Mutations in a nanobody against a MucBP domain-containing protein

The target was a MucBP domain-containing protein from Limosilactobacillus fermentum.

Target sequence: MIVSASTGGAKNLQQFEIMSFDFNQAATVNVKYVDTKGNQIAQGEVTYPNGANVNGTYTTGQLEIPNYKFVRMDDGTATGAKSLPATGTLTKAGDNGTVIYVYT

Starting nanobody, numbered sequentially along the chain: QVQLQESGGGLVQAGGSLRLSCAKSGRTSSIRATGWFRQAPGKEREFVAAILRSGGTTNYADSVKGRFTILRDKGMNTAYLQMNSLEPEDTAVYYCAAGTFLAFVEDLYQFWGQGTQVTVSS

The predicted pose of the binder on its target:
């Protein structure tokens, strides 16, 4: 939780709860578009329909890449890491992992 | 239908700076990414940096991170490569490229400039 309010003097904790309208902790994912050897071929963007926060949703999309064909979400054989699902829920503050599209 | 023109190359001492420009003209409405590649003598053309038109997303080759910055004019179809702390290994012909998404491989960019020489002397 990121709170920047001053606690000087006059009000108790209940006033700070009202000021905590930004209580949602920031959360993000990354997206990569790689060949079967793990070399990155393109970069896309992650969409956060409900904001990039814990309990929010992230979405990514497959790119139509000329002369490449989508083959799978990485199971570890291309990059060494297992891909997150293409869409999902942000379950923790900070980096939630990486969505990895593999092409040949 | 799309023309790219680089400028700003030249000779500079190691540790110096240059700013390259890439002006895009013609039917630019389909262009959503601008990239810079470079080619040293006897080597393959390599990715340097790229920027998306919307959102301003950027990416850089590891060899230039922290030294080079890619920028664009809002609405003017011009991209820039600010090159700081130049090293002799940065000597190359620098090419501007344009395409529909941010790509790291040259084959995925549809339009190219003629290149501008950058020479870094020790």
């Amino acid at each position: 939780m990121i709170v920047s309010a001053s606690t000087g003097g006059a009000k108790n904790l209940q006033q700070f709860e009202i000021m905590s309208f930004d209580f949602n902790q920031a959360a993000t994912v990354n997206v990569k578009y790689v060949d079967t050897k793990g070399n990155q071929i393109a970069q896309g963007e992650v969409t956060y329909p409900n904001g990039a926060n814990v309990n929010g949703t992230y979405t990514t999309g497959q790119l139509e890449i000329p002369n490449y064909k989508f083959v799978r979400m990485d199971d570890g054989t291309a990059t060494g890491a297992k891909s997150l699902p293409a869409t999902g829920t942000l379950t923790k503050a900070g980096d939630n992992g990486t969505v990895i599209y593999v092409y040949t | 239908q799309v023309q790219l023109q680089e400028s700003g190359g030249g000779l500079v001492q190691a540790g110096g700076s240059l700013r390259l420009s890439c002006a895009k003209s013609g039917r630019t409405s389909s262009i959503r990414a601008t990239g810079w590649f470079r080619q040293a003598p006897g080597k393959e053309r390599e990715f340097v940096a790229a920027i998306l038109r919307s959102g301003g997303t950027t990416n850089y080759a590891d060899s230039v991170k922290g030294r080079f910055t890619i920028l664009r004019d809002k609405g003017m179809n011009t991209a820039y490569l600010q090159m700081n702390s130049l090293e002799p290994e940065d000597t190359a012909v620098y090419y501007c490229a344009a395409g529909t998404f941010l790509a790291f491989v040259e084959d995925l960019y549809q339009f190219w400039g003629q290149g501008t020489q950058v020479t870094v002397s020790s």

All structures and binding outcomes here were predicted by computation, and none was measured in an assay.

Design 1 changed Leu102 to Ser and Phe104 to Asp, both in the nanobody's CDR3. Its predicted affinity came out behind that of the starting sequence, which served as the first reference. Leu102 had packed against target Gln43 and shared a backbone hydrogen bond with it. Phe104 had lain along target Gln40, Ile41, Ala42 and Gln43, with its own backbone bond to Ile41. The variant could not be placed reliably on the target. Smaller polar side chains may have left those backbone bonds too exposed to water, though the two mutations could not be judged separately.

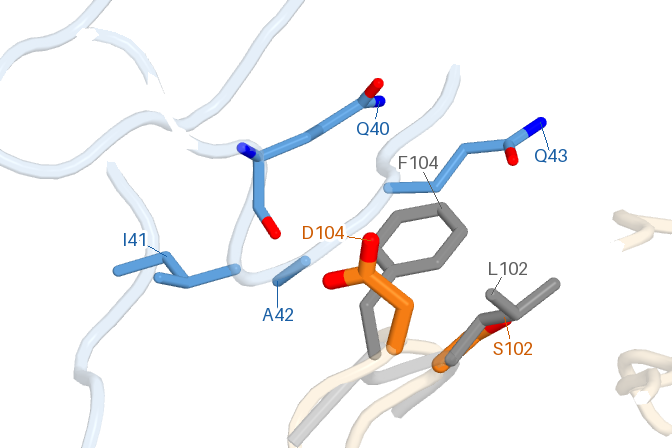
Leu102 to Ser and Phe104 to Asp are laid onto the earlier pose, with old side chains in gray, new ones in orange and target Gln40, Ile41, Ala42 and Gln43 in blue. Each close-up shows one of several predicted models, with close polar atoms joined by dashes; a bond that most other predictions lack is treated as absent in the text.

Design 2 changed Asn59 to Ile in CDR2. The mutant was expected to bind more tightly than the reference, and replaced it. Asn59 had both hydrogen-bonded to target Gln43 and packed against it, whereas Ile kept only the packing. Elsewhere, nanobody Val105 gained contact with target Ile41, while Leu52 and Thr57 loosened from target Glu45 and Phe101 left target Ala42. An exposed hydrogen bond competes with water, so covering the carbon portion of Gln43 may have been worth more.

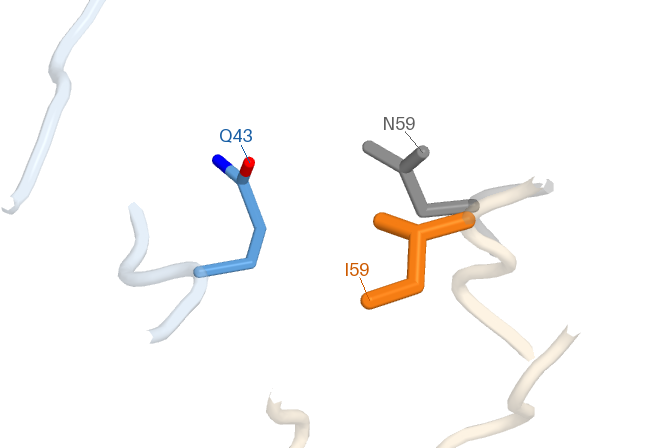
Asn59 to Ile is shown beside target Gln43.

Design 3 changed Leu52 to Met in CDR2 and Asp107 to His in CDR3. This variant was predicted to bind better and became the reference. Leu52 had only grazed target Glu45, and Met made no lasting contact. Asp107 had hydrogen-bonded to target Tyr68, and His packed against that residue instead. Contact between two rings was a plausible source of the gain, but neither mutation was tested alone.

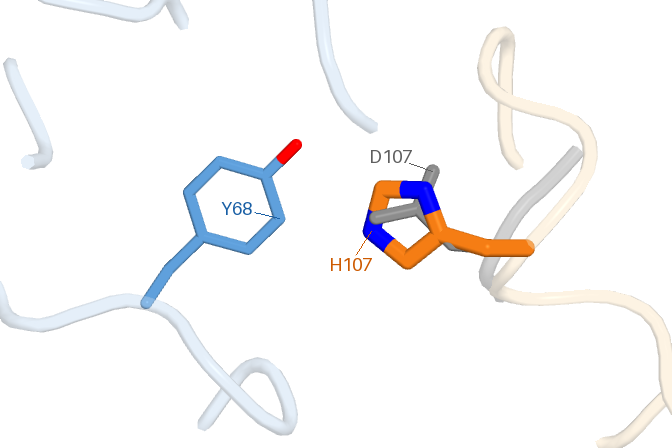
Asp107 to His is shown beside target Tyr68.

Design 4 changed Ala103 to Val in CDR3. Modeling suggested that the nanobody lost a great deal of affinity, and the mutation was dropped. Ala103 had only brushed target Ile41 and Ala42, yet with Val no dependable binding pose emerged. Since the neighbors on both sides made backbone bonds to the target, a branched side chain here may have crowded the loop out of alignment.

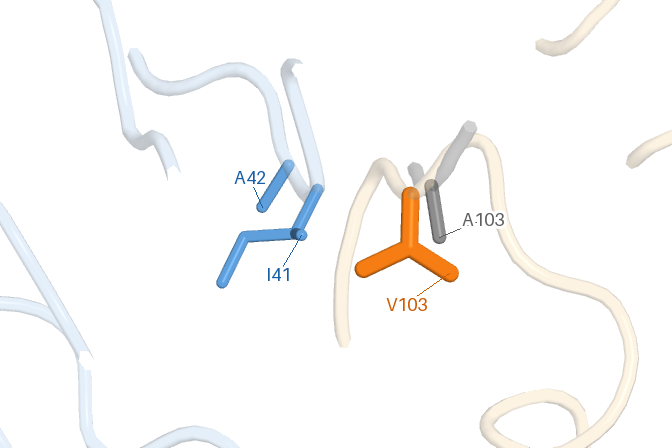
Ala103 to Val is shown with target Ile41 and Ala42.

Design 5 changed Thr57 to Lys in CDR2 and Val105 to Ser in CDR3. Its computed affinity came out far behind the reference, which was kept. Thr57 had been in marginal contact with target Glu45, and Val105 had packed against target Ile41. Lys might in principle have paired with the glutamate, but the variant's position was too uncertain to show any contact. Ser could have weakened the hydrophobic fit to Ile41, though either mutation might have been responsible.

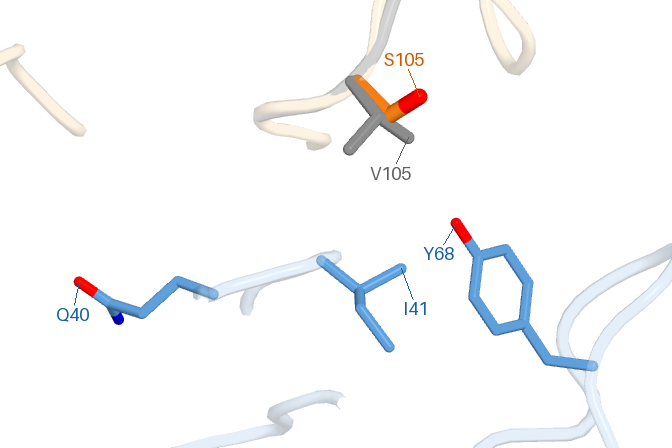
Val105 to Ser is laid onto the earlier pose near target Gln40, Ile41 and Tyr68.

Design 6 changed Ile59 to Val in CDR2. The mutant was expected to bind much less tightly, so Ile stayed. Ile had packed against target Gln43, and Val, one carbon shorter, had no stable contact. Nanobody Val105 also lost target Ile41. New packing of Met52 on target Glu45, Phe101 on target Ala42 and Phe104 on target Gln43 did not compensate. Position 59 apparently needed enough reach as well as hydrophobic character.

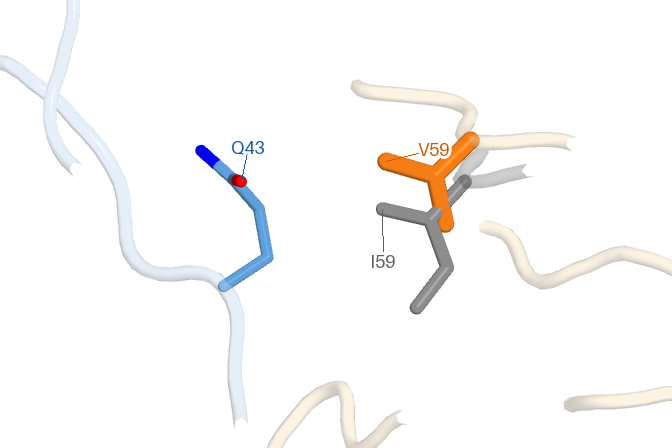
Ile59 to Val is shown beside target Gln43.

Design 7 changed Phe104 to Tyr and Leu108 to Val, both in CDR3. The variant was predicted to bind far worse and was set aside. Phe104 had covered target Gln40, Ile41 and Ala42, and Leu108 had rested on target Ile65 and Pro66. No convincing complex was obtained. The added hydroxyl may have lacked room or a partner, or Val may have fallen short of the hydrophobic patch.

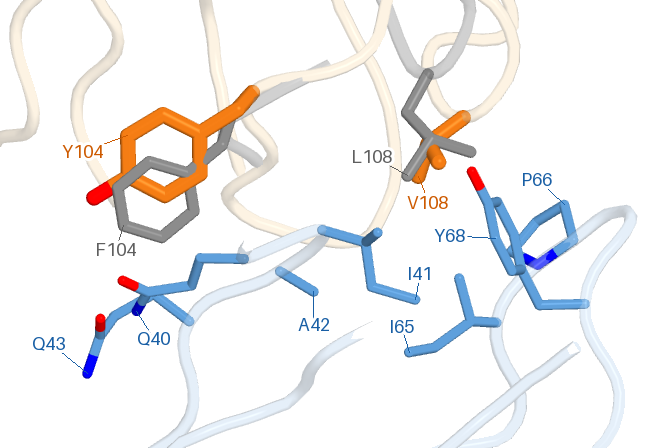
Phe104 to Tyr and Leu108 to Val are shown with target Gln40 through Gln43, Ile65, Pro66 and Tyr68.

Design 8 changed Val105 to Phe in CDR3. Modeling suggested a large loss of affinity, and Val was retained. Phe packed against target Ile41 as Val had, but the nanobody shifted on the target and its His107 lost contact with target Tyr68. The ring seemed too bulky to fit without displacing the rest of the loop.

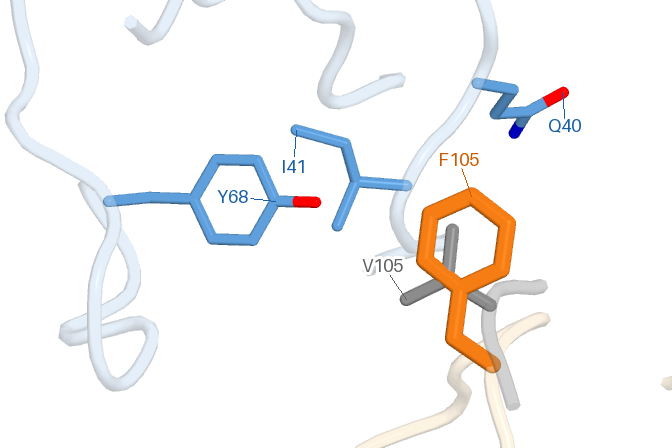
Val105 to Phe is shown with target Gln40, Ile41 and Tyr68.

Design 9 changed Phe104 to Asp in CDR3, this time alone. Its predicted affinity came out far behind the reference, so it was not kept. Phe had supplied packing along target Gln40 to Ala42 and the backbone bond to Ile41, whereas the Asp variant had no trustworthy pose. A short, charged side chain is costly to remove from water and probably could not replace the ring's broad nonpolar surface.

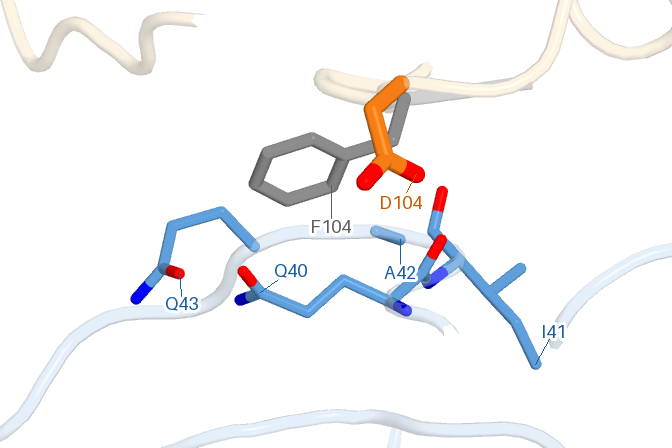
Phe104 to Asp is laid onto the earlier pose beside target Gln40 through Gln43.

Design 10 changed Ile59 to Thr in CDR2 and Phe101 to Tyr in CDR3. The mutant was expected to bind much more weakly, and the reference stood. Ile59 had packed against target Gln43 and Phe101 against target Pro66, but the variant's placement was unresolved. Thr is about as short as Val, so it may have had the same problem of reach. The effect of Tyr101 could not be separated from this.

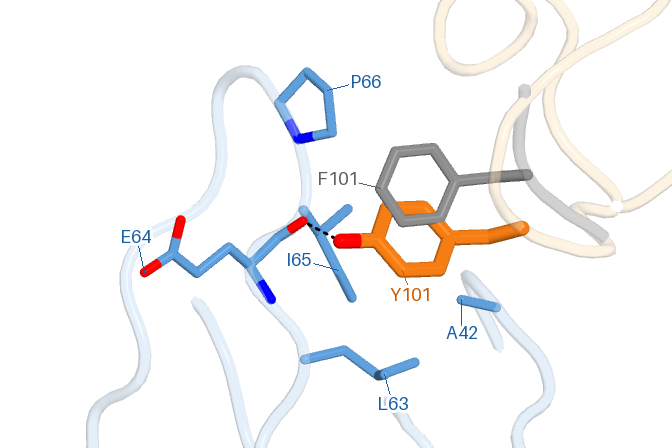
Phe101 to Tyr is shown with target Ala42 and Leu63 through Pro66.

Design 11 changed Leu102 to Tyr and Phe104 to Tyr in CDR3. The variant was predicted to bind far worse and was discarded. These positions had made the backbone bonds to target Gln43 and Ile41 and packed along the same stretch. With no reliable pose the cause stayed open, although larger, hydroxyl-bearing side chains may have kept the two backbones apart.

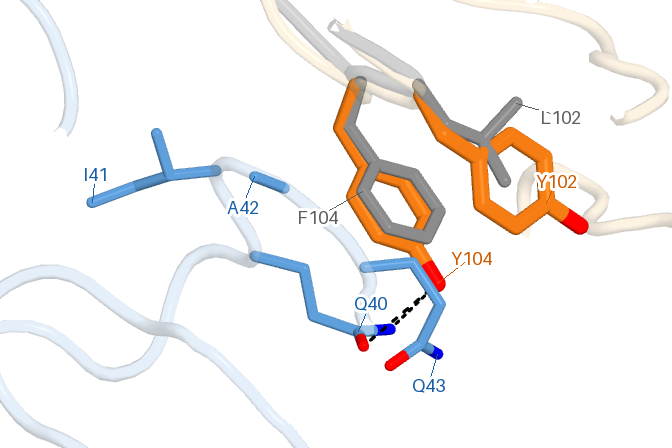
Leu102 to Tyr and Phe104 to Tyr are shown with target Gln40 through Gln43.

Design 12 changed Leu102 to Tyr and Ala103 to Tyr in CDR3. Modeling suggested that affinity fell sharply, and neither mutation was carried forward. Leu102 had been held against target Gln43, with Ala103 just touching target Ile41 and Ala42. The variant did not settle into a credible complex. Crowding at 103 would agree with the Val result, though Tyr102 may also have contributed.

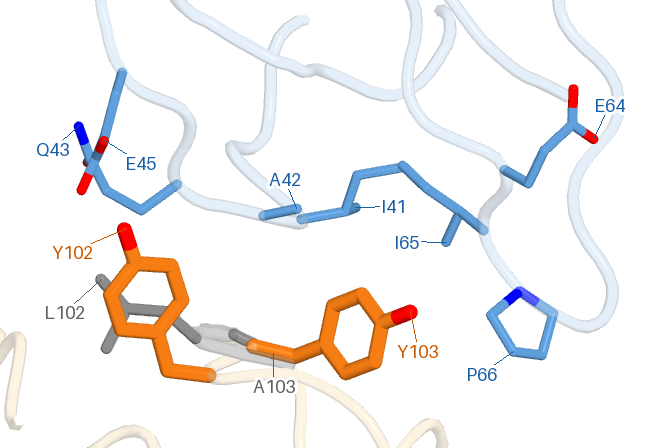
Leu102 to Tyr and Ala103 to Tyr are shown with target Ile41 through Gln43, Glu45 and Glu64 through Pro66.

Design 13 changed Val105 to Ile in CDR3. Its computed affinity came out behind the reference, so Val remained. Ile preserved the packing on target Ile41 and nanobody Phe101 picked up target Leu63, but His107 again lost target Tyr68. This resembled a milder version of the Phe105 result, suggesting that even one extra carbon disturbed the fit.

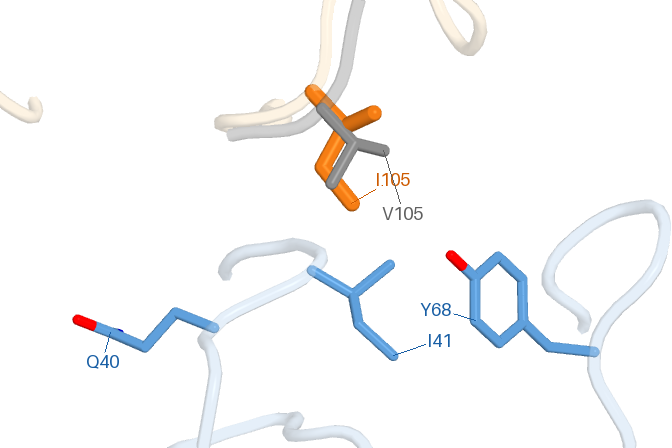
Val105 to Ile is shown with target Gln40, Ile41 and Tyr68.

Design 14 changed Phe101 to Leu in CDR3. The mutant was expected to bind more tightly and became the reference. Phe had packed against target Pro66, while Leu packed against target Ile65. The smaller, more flexible side chain may have matched that aliphatic surface better, though the exchange of contacts did not by itself explain the gain.

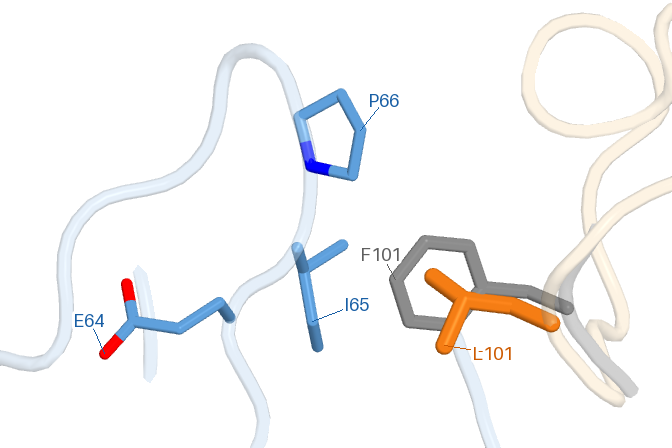
Phe101 to Leu is shown with target Glu64, Ile65 and Pro66.

Design 15 changed Leu108 to Ser in CDR3. The variant was predicted to bind far worse and was dropped. Leu had rested on target Ile65 and Pro66, and with Ser the binding pose became uncertain. A small polar residue presumably left this hydrophobic patch uncovered.

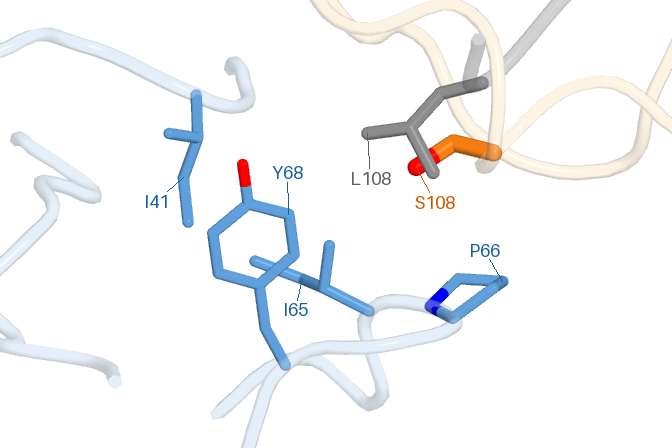
Leu108 to Ser is shown with target Ile41, Ile65, Pro66 and Tyr68.

Design 16 changed Leu108 to Phe in CDR3. Modeling suggested a large drop in affinity, so Leu stayed. Its packing on target Ile65 and Pro66 gave way to a complex that could not be modeled with confidence. Together with the Ser and Val variants, this suggested that the site needed the size and shape of Leu as well as its hydrophobicity.

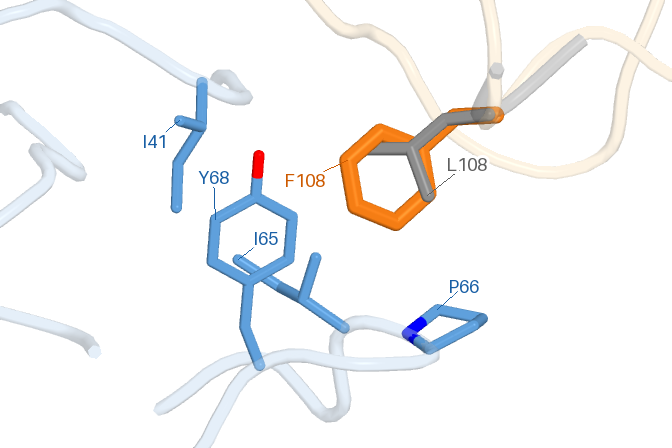
Leu108 to Phe is laid onto the earlier pose near target Ile41, Ile65, Pro66 and Tyr68.

The best overall was design 14, which carried Leu52 to Met, Asn59 to Ile, Phe101 to Leu and Asp107 to His. It was predicted to bind far better than the starting nanobody, with a confidently modeled interface that included a hydrogen bond from its Thr57 to target Glu45.

Final sequence: QVQLQESGGGLVQAGGSLRLSCAKSGRTSSIRATGWFRQAPGKEREFVAAIMRSGGTTIYADSVKGRFTILRDKGMNTAYLQMNSLEPEDTAVYYCAAGTLLAFVEHLYQFWGQGTQVTVSS

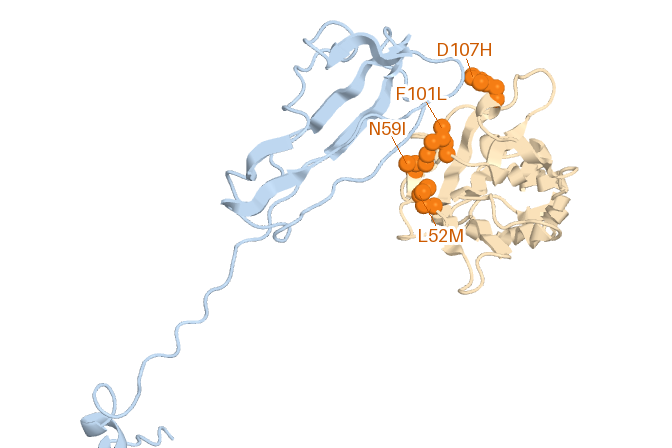
The final complex is shown with the target in pale blue, the nanobody in pale orange and the side chains that differ from the start as orange spheres.

Overall, the predictions favored a CDR3 bonded backbone to backbone with target Ile41 and Gln43, surrounded by closely fitted hydrophobic side chains. Nanobody Leu102 and Phe104 carried that pairing, with a small Ala103 between them and Val105 against target Ile41. Leucines at 101 and 108 suited the target's Ile65 and Pro66 patch. In CDR2, Ile59 had the reach and nonpolar surface to cover target Gln43. His107 against target Tyr68 was favored too, though only tested together with Met52.

The predictions argued against charge at 104, anything larger than Ala at 103 or Val at 105, a shorter side chain at 59, and either a small polar or an aromatic residue at 108. Ser at 102 or 105, Lys at 57 and Tyr anywhere from 101 to 104 appeared only in double mutants with weaker predicted binding, so the case against each was less certain.